# Designing a minibinder against enamine/imine deaminase

A surface that mixes nonpolar side chains with charged groups and exposed backbone poses a chemical problem: burying hydrocarbon is favorable, but polar groups stripped of water need new partners. Enamine/imine deaminase presented such a surface to an 84-residue minibinder.

Target sequence: MKTIINTVNAPAAIGPYSQANLANGVLYISGQIPVDPATGKLVEGIEKETHQVMKNLEAILTEAGMTFKNVVKASIFLKSMDDFAVMNDIYASYLDAESFPARETVQVSCLPKNVDIEISMIAHQD

Starting binder sequence: GEKELSEEEKKKLVEKLEELVEKVAETGEEEVEEFEFDEENAKQFHRVIIETIAKAAEERGLDFEVILSSISPNILEVIIRKLQ

Predicted structure:
């Protein structure tokens, strides 16, 4: 069974993708960019951007009956590695330090809507 | 922390979800239902819905597609449809 996840508490899917799909106890979350779902507008600045991305991910996890403790893998895409330290501190503040997911962080040439950060996550049901 | 559904609330929710799954199985037509929930129970509420539908589908040997849409902070729309 595939469960399609859709919440108004994260940015609406505006293309050929779902916010997340749950299949066989595994949640595959689309990469989140720093759009405020209430206004539809981008937030600016890596601090606010990272917070917004993490809130969007959390809303999607909640819709699937999960939390960040269920996350086993995170992929972080940065426009500039100069933002790594600020991003990393904020990212860690949403997680349990005794249960961090596997992770990669890479620098990319461009992200959708020319944002500074995108994060996708994979989570497993308890 | 997190607040849990009462056993009575959980039982009523499970019975309604099983009814919806049976109706989709019998008619082949999509079912749409809105559920009001307490934000304090949101995680468990969503989890019960997902697990109940998955269990009911497995018991019937059927495959469904489910769409969960939180249309407000306290209203969840559930769409259940039969896969070909």
């Amino acid at each position: 069974m595939k469960t399609i996840i859709n919440t108004v508490n994260a940015p609406a899917a505006i293309g050929p993708y779902s916010q997340a799909n749950l299949a066989n106890g595994v949640l595959y979350i689309s990469g989140q960019i720093p759009v405020d779902p209430a206004t539809g507008k981008l937030v600016e600045g890596i601090e606010k951007e990272t917070h917004q991305v993490m809130k969007n991910l959390e809303a999607i996890l909640t819709e699937a009956g999960m939390t960040f403790k269920n996350v086993v893998k995170a992929s972080i895409f940065l426009k500039s590695m100069d933002d790594f330290a600020v991003m990393n501190d904020i990212y860690a503040s949403y997680l349990d330090a005794e249960s961090f997911p596997a992770r990669e962080t890479v620098q990319v040439s461009c992200l959708p809507k020319n944002v500074d950060i995108e994060i996708s996550m994979i989570a497993h049901q308890d | 922390g997190e607040k849990e559904l009462s056993e009575e609330e959980k039982k009523k929710l499970v019975e309604k979800l099983e009814e919806l799954v049976e109706k989709v199985a019998e008619t082949g037509e999509e079912e749409v239902e809105e559920f009001e929930f307490d934000e304090e129970n949101a995680k468990q509420f969503h989890r019960v819905i997902i697990e109940t539908i998955a269990k009911a589908a497995e018991e019937r040997g059927l495959d469904f597609e489910v769409i969960l849409s939180s249309i407000s902070p306290n209203i969840l729309e559930v769409i259940i449809r039969k896969l070909q």

All structures were predicted, and every change in binding was computed from them rather than measured. Each design was compared with its parent, the best binder up to that point. Mutations always refer to the binder, which initially had no reliable placement on the target.

## 1. I50M and E65P

Combining I50M in helix 2 with E65P in strand 2 decreased predicted affinity. Neither parent nor mutant docked convincingly, so contacts offered no explanation. Proline lacks a backbone NH and often disrupts strands, but its effect was not isolated.

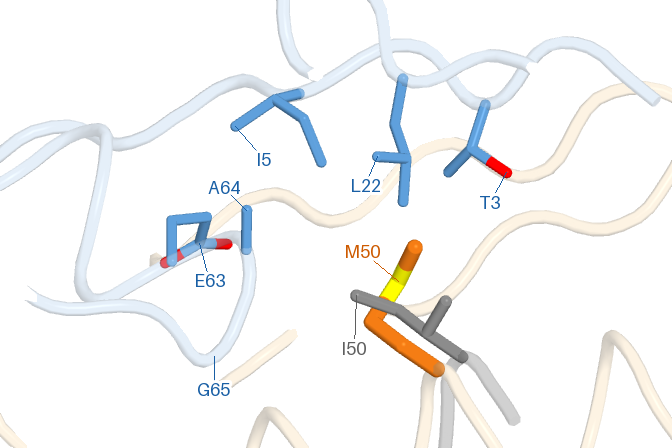
I50M near target L22 and A64, with the old side chain gray, the new one orange and target residues blue. The close-ups each come from a single predicted structure, whose polar contacts are dashed; a bond that most other predictions lack is treated as absent in the text.

## 2. I53Y and S72W

The pair I53Y and S72W was predicted to be damaging. It added aromatic bulk to helix 2 and strand 2 without establishing a binding mode, and neither mutation could be blamed individually.

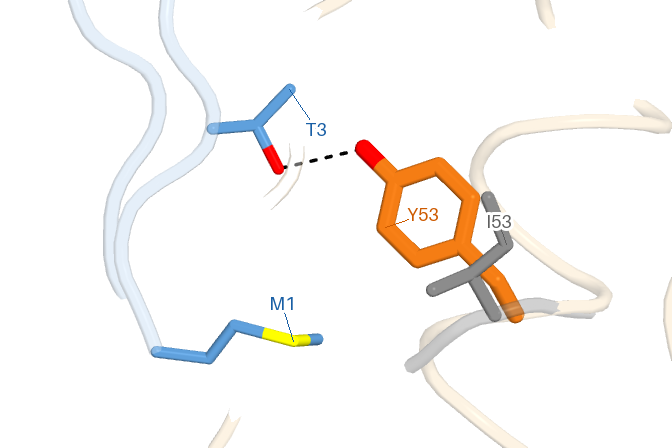
I53Y with target M1 and T3.

## 3. A54G

A54G left predicted affinity essentially unchanged. Removing this methyl group from helix 2 did not resolve the binder's placement, and alanine was retained.

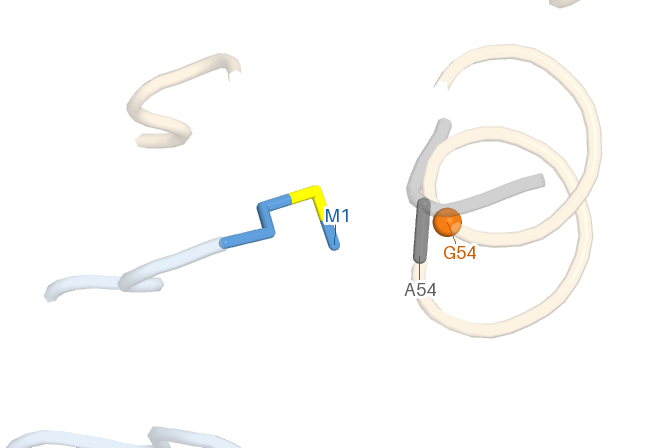
A54G with target M1.

## 4. S70K

S70K, in strand 2, was predicted to be tolerated, without benefit. A long, positively charged side chain replaced a small hydroxyl-bearing one, but docking remained uncertain and the parent was kept.

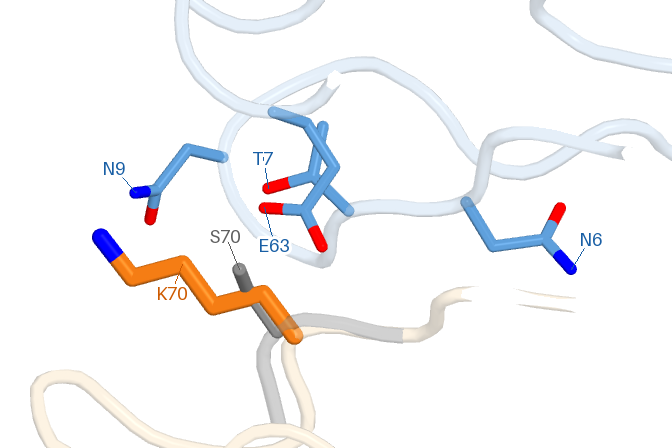
S70K with target N6, T7, N9 and E63.

## 5. S70Y

Predicted affinity decreased with S70Y. The rigid ring may have been harder to accommodate than flexible lysine, although no dependable contacts were available to support that inference.

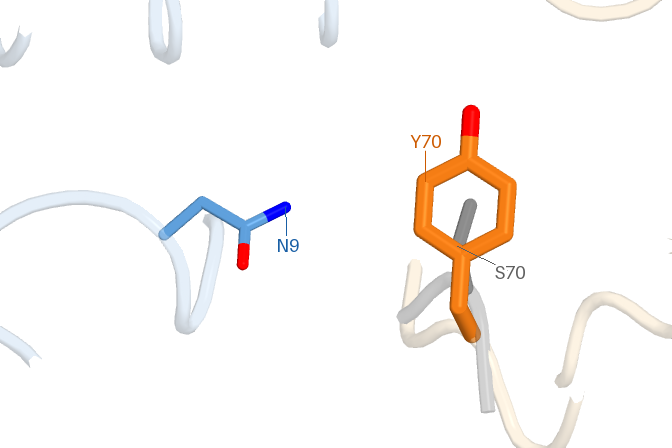
S70Y and target N9, with the old binder superimposed on the new pose.

## 6. F64Y

F64Y was predicted to be damaging. It added only a hydroxyl to a ring in strand 2, and with both binders uncertainly placed, the cause remained unclear.

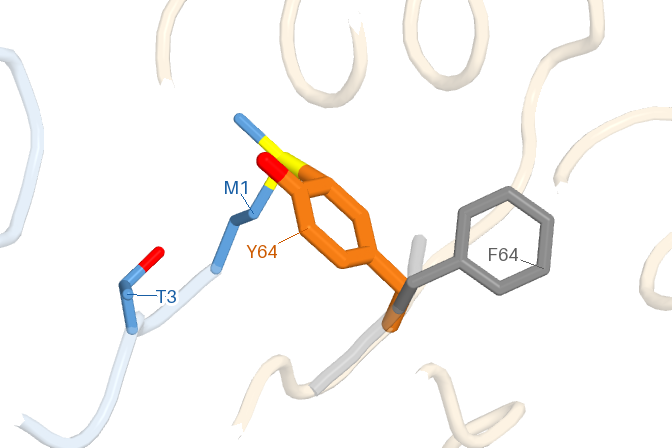
F64Y with target M1 and T3.

## 7. H46M

With H46M, predicted affinity increased greatly. The binder now adopted a well-defined pose, in which M46 of helix 2 lay against target E63. Although glutamate ends in a charge, its methylene groups offer nonpolar surface, which flexible methionine may have fitted better than the polar histidine ring. This design became the parent.

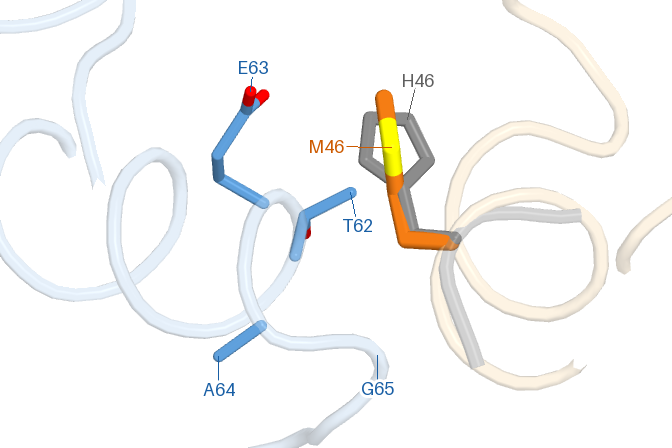
H46M with target T62, E63, A64 and G65.

## 8. I67T

I67T made little difference to predicted affinity. Both residues at this strand 2 position rested against target I4, and binder E65 gained a contact with the same residue. Threonine shares isoleucine's β-branched shape, which apparently sufficed here. The mutation was not adopted in this step.

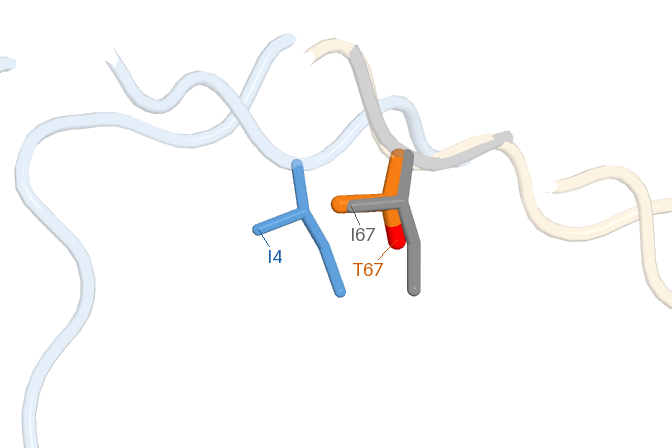
I67T with target I4.

## 9. L76Y

L76Y, in strand 3, was predicted to be severely damaging. Leucine had only grazed target E63, yet with tyrosine the binder could no longer be placed reliably. So slight a contact explained little; the larger ring may instead have disturbed the binder's own packing.

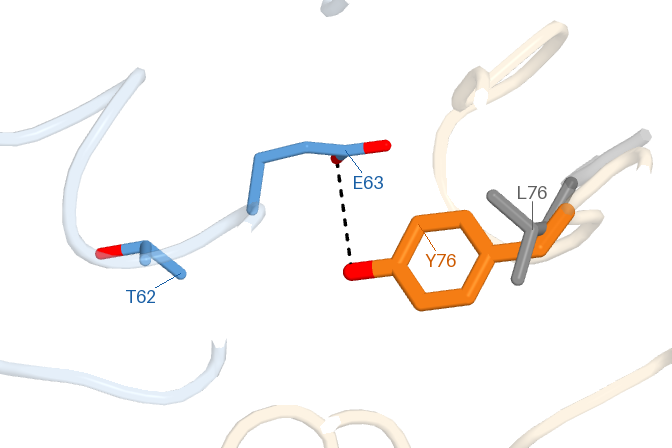
L76Y with target T62 and E63.

## 10. K43V

K43V was predicted to be advantageous. Lysine in helix 2 had contacted target G65, M66 and T67, in the loop following a helix. Valine preserved those contacts and added target T62 in the helix itself. A compact nonpolar group probably fitted this junction better than a long, charged one. K43V joined H46M in the parent.

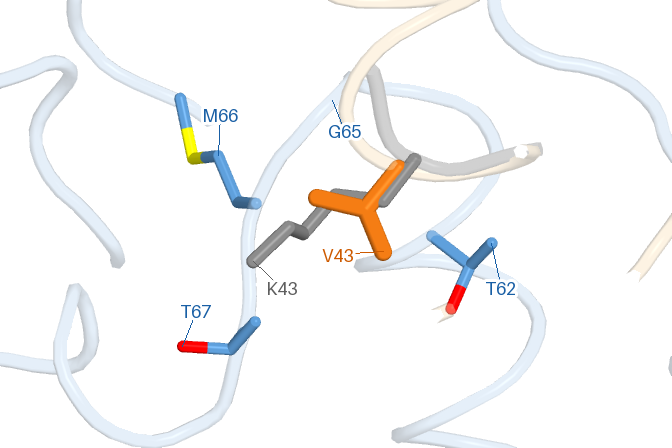
K43V with target T62, G65, M66 and T67.

## 11. S70M

The mutation S70M decreased predicted affinity. Like serine, methionine touched target T7 and used its backbone to hydrogen-bond with target N6, V8 and E63. It could not, however, reproduce the bond from the serine hydroxyl to target E63. That loss plausibly outweighed new hydrogen bonds from binder E51 to target Q125 and from binder S69 to target N6.

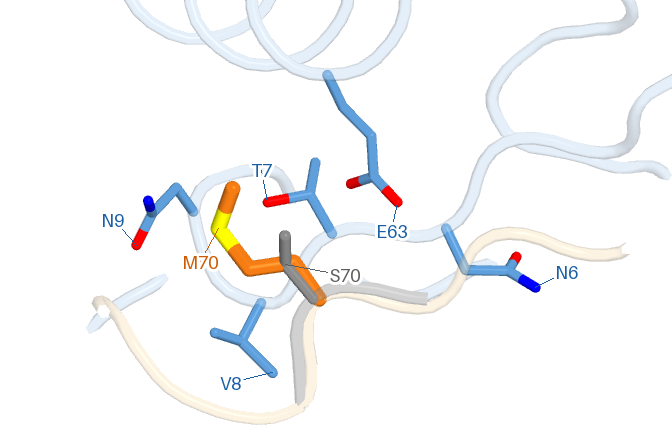
S70M with target N6, T7, V8 and E63.

## 12. D63E and L68F

Together, D63E and L68F sharply decreased predicted affinity. Binder loop residue 63 still hydrogen-bonded to the backbone of target M1. In strand 2, phenylalanine preserved leucine's packing against target T3 and I5 and its backbone bonds to target I4 and N6. The contacts therefore did not explain the decrease, although a poorly fitting ring or a more mobile glutamate could have contributed.

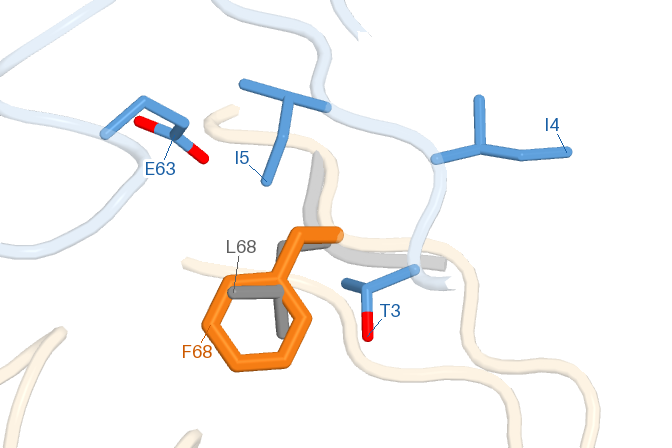
L68F with target T3, I4, I5 and E63.

## 13. A42R and I71W

The design carrying A42R and I71W showed a large decrease in predicted affinity. In helix 2, alanine had only brushed target T62, whereas arginine packed against it and formed a salt bridge with target E63. In strand 2, tryptophan skimmed target N6 and V8, where isoleucine had skimmed V8 alone.

Meanwhile, binder V43 lost its contacts with target M66 and T67. The added bulk may have eased helix 2 away from that loop, at a cost that a salt bridge could not repay.

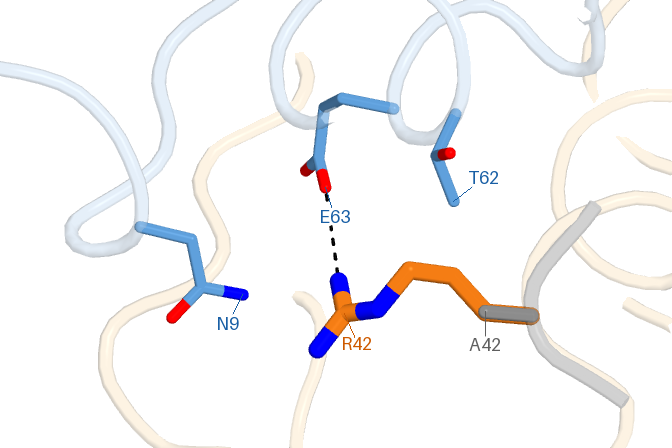
A42R with target N9, T62 and E63.

## 14. A42R and E65L

Pairing A42R with E65L was predicted to be highly damaging. In the parent, A42 had lightly touched target T62, and E65 in strand 2 had lain against target I4; the mutant had no dependable pose. Arginine was suspect because both designs containing it fared badly, but it was never tested alone.

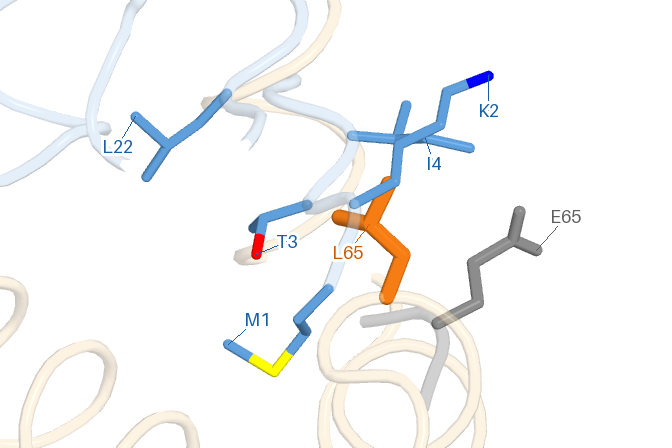
E65L with target M1 through I4 and L22, the variant superimposed on the earlier design's pose.

## 15. V66W

V66W caused a steep decrease in predicted affinity. Valine in strand 2 had nestled against target M1 and T3 while its backbone paired with target K2 and I4. With tryptophan, the defined binding mode disappeared. Backbone hydrogen bonds require two strands to approach closely, and the large indole may have prevented this.

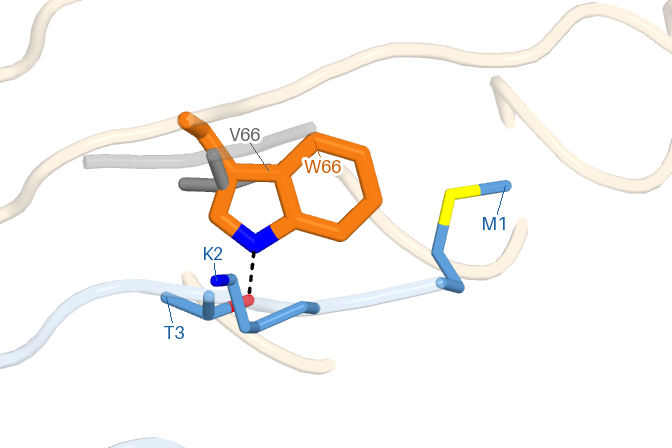
V66W with target M1, K2 and T3.

## 16. I67T and S70T

Predicted affinity increased when I67T and S70T were combined. Binder T67 remained against target I4. Binder T70 kept serine's backbone pairing with target N6 and V8, its contact with target T7, and both its backbone and side-chain bonds to target E63. Elsewhere, binder E2 gained a contact with target T67, and binder R47 with target G65.

Threonine retains a hydroxyl, unlike methionine, and favors strand geometry more than serine does, so it may have steadied the pairing. The earlier neutrality of I67T pointed toward S70T, but that comparison involved a different parent and did not settle the credit. Both mutations were carried forward.

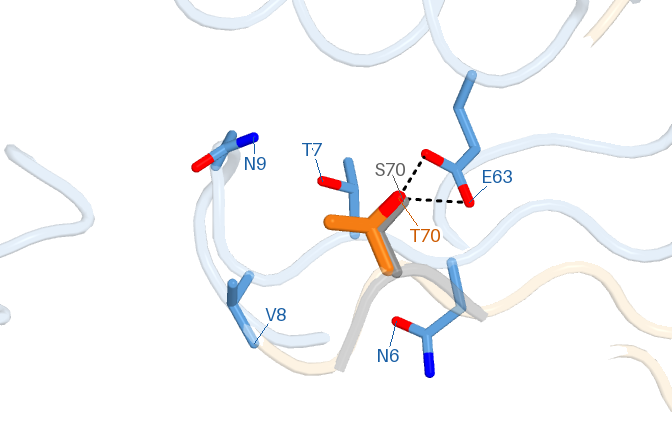
S70T with target N6, T7, V8 and E63.

## 17. E65R and V66L

The adjacent mutations E65R and V66L were predicted to be strongly damaging. The original strand 2 residues had together engaged target M1 through I4. In the mutant, the binder shifted, neither replacement held a consistent contact, and binder E2 and R47 parted from target T67 and G65, respectively. Charge reversal, loss of β-branching, or both could have upset the alignment.

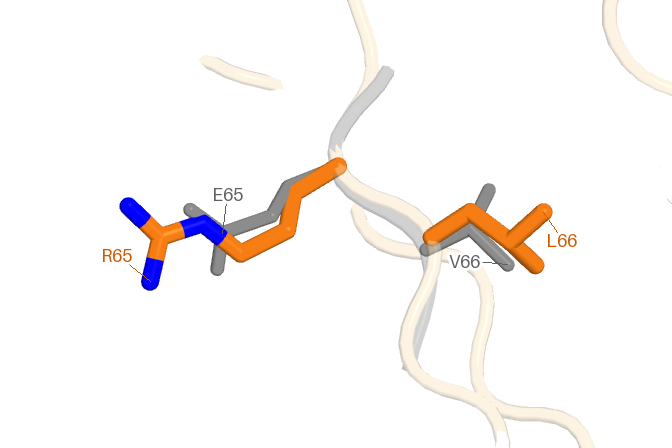
V66L and E65R, with the old binder superimposed on the new pose and no target residue near enough to draw.

## 18. F64L and L68W

F64L with L68W greatly decreased predicted affinity. Binder F64 had made only glancing contact with target M1 and K2, whereas binder L68 had covered target T3 and I5 in the middle of the paired strand. The mutant could not be docked with confidence. Crowding by tryptophan would be consistent with the design containing L68F, but neither aromatic replacement was tested alone.

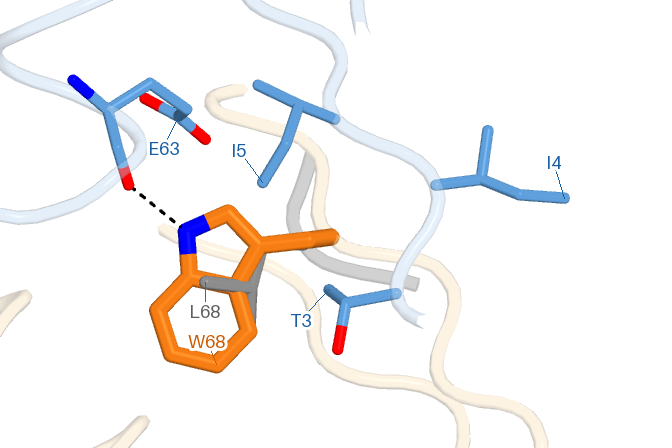
L68W with target T3, I4, I5 and E63.

## What the target favored

Design 16 was the best overall. It carried K43V, H46M, I67T and S70T, had a confidently modelled interface, and far exceeded the starting binder in predicted affinity.

Final binder sequence: GEKELSEEEKKKLVEKLEELVEKVAETGEEEVEEFEFDEENAVQFMRVIIETIAKAAEERGLDFEVTLSTISPNILEVIIRKLQ

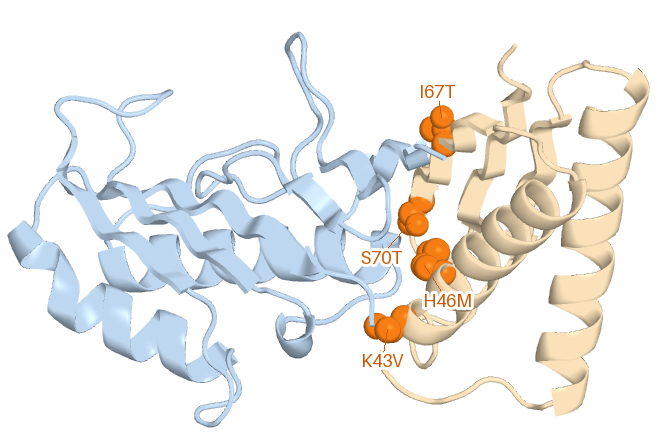
The final complex, with the target pale blue, the binder pale orange and side chains that differ from the start as orange spheres.

The predictions favored a binder that laid one strand alongside the target's N-terminal segment. Binder positions 66, 68 and 70 supplied the backbone hydrogen bonds, reaching target K2, I4, N6 and V8. The preferred side chains were modest in size: valine at 66, leucine at 68, and at 70 a small residue whose hydroxyl could reach target E63. Binder position 67 accepted either isoleucine or threonine.

Helix 2 supplied the other part of the interface. Here the predictions favored nonpolar side chains, with compact valine at 43 against the target's helix-loop junction and flexible methionine at 46 against target E63. The retained binder I50 covered target L22 and A64, and binder I53 met target M1.

The changes to avoid, according to the predictions, were large aromatics at binder positions 66 and 76 and loss of the hydroxyl bond at 70. Aromatics at 68 and arginine at 42 also appeared unfavorable, though only in paired mutations. Throughout, a close fit that preserved the strand pairing was predicted to serve better than added bulk.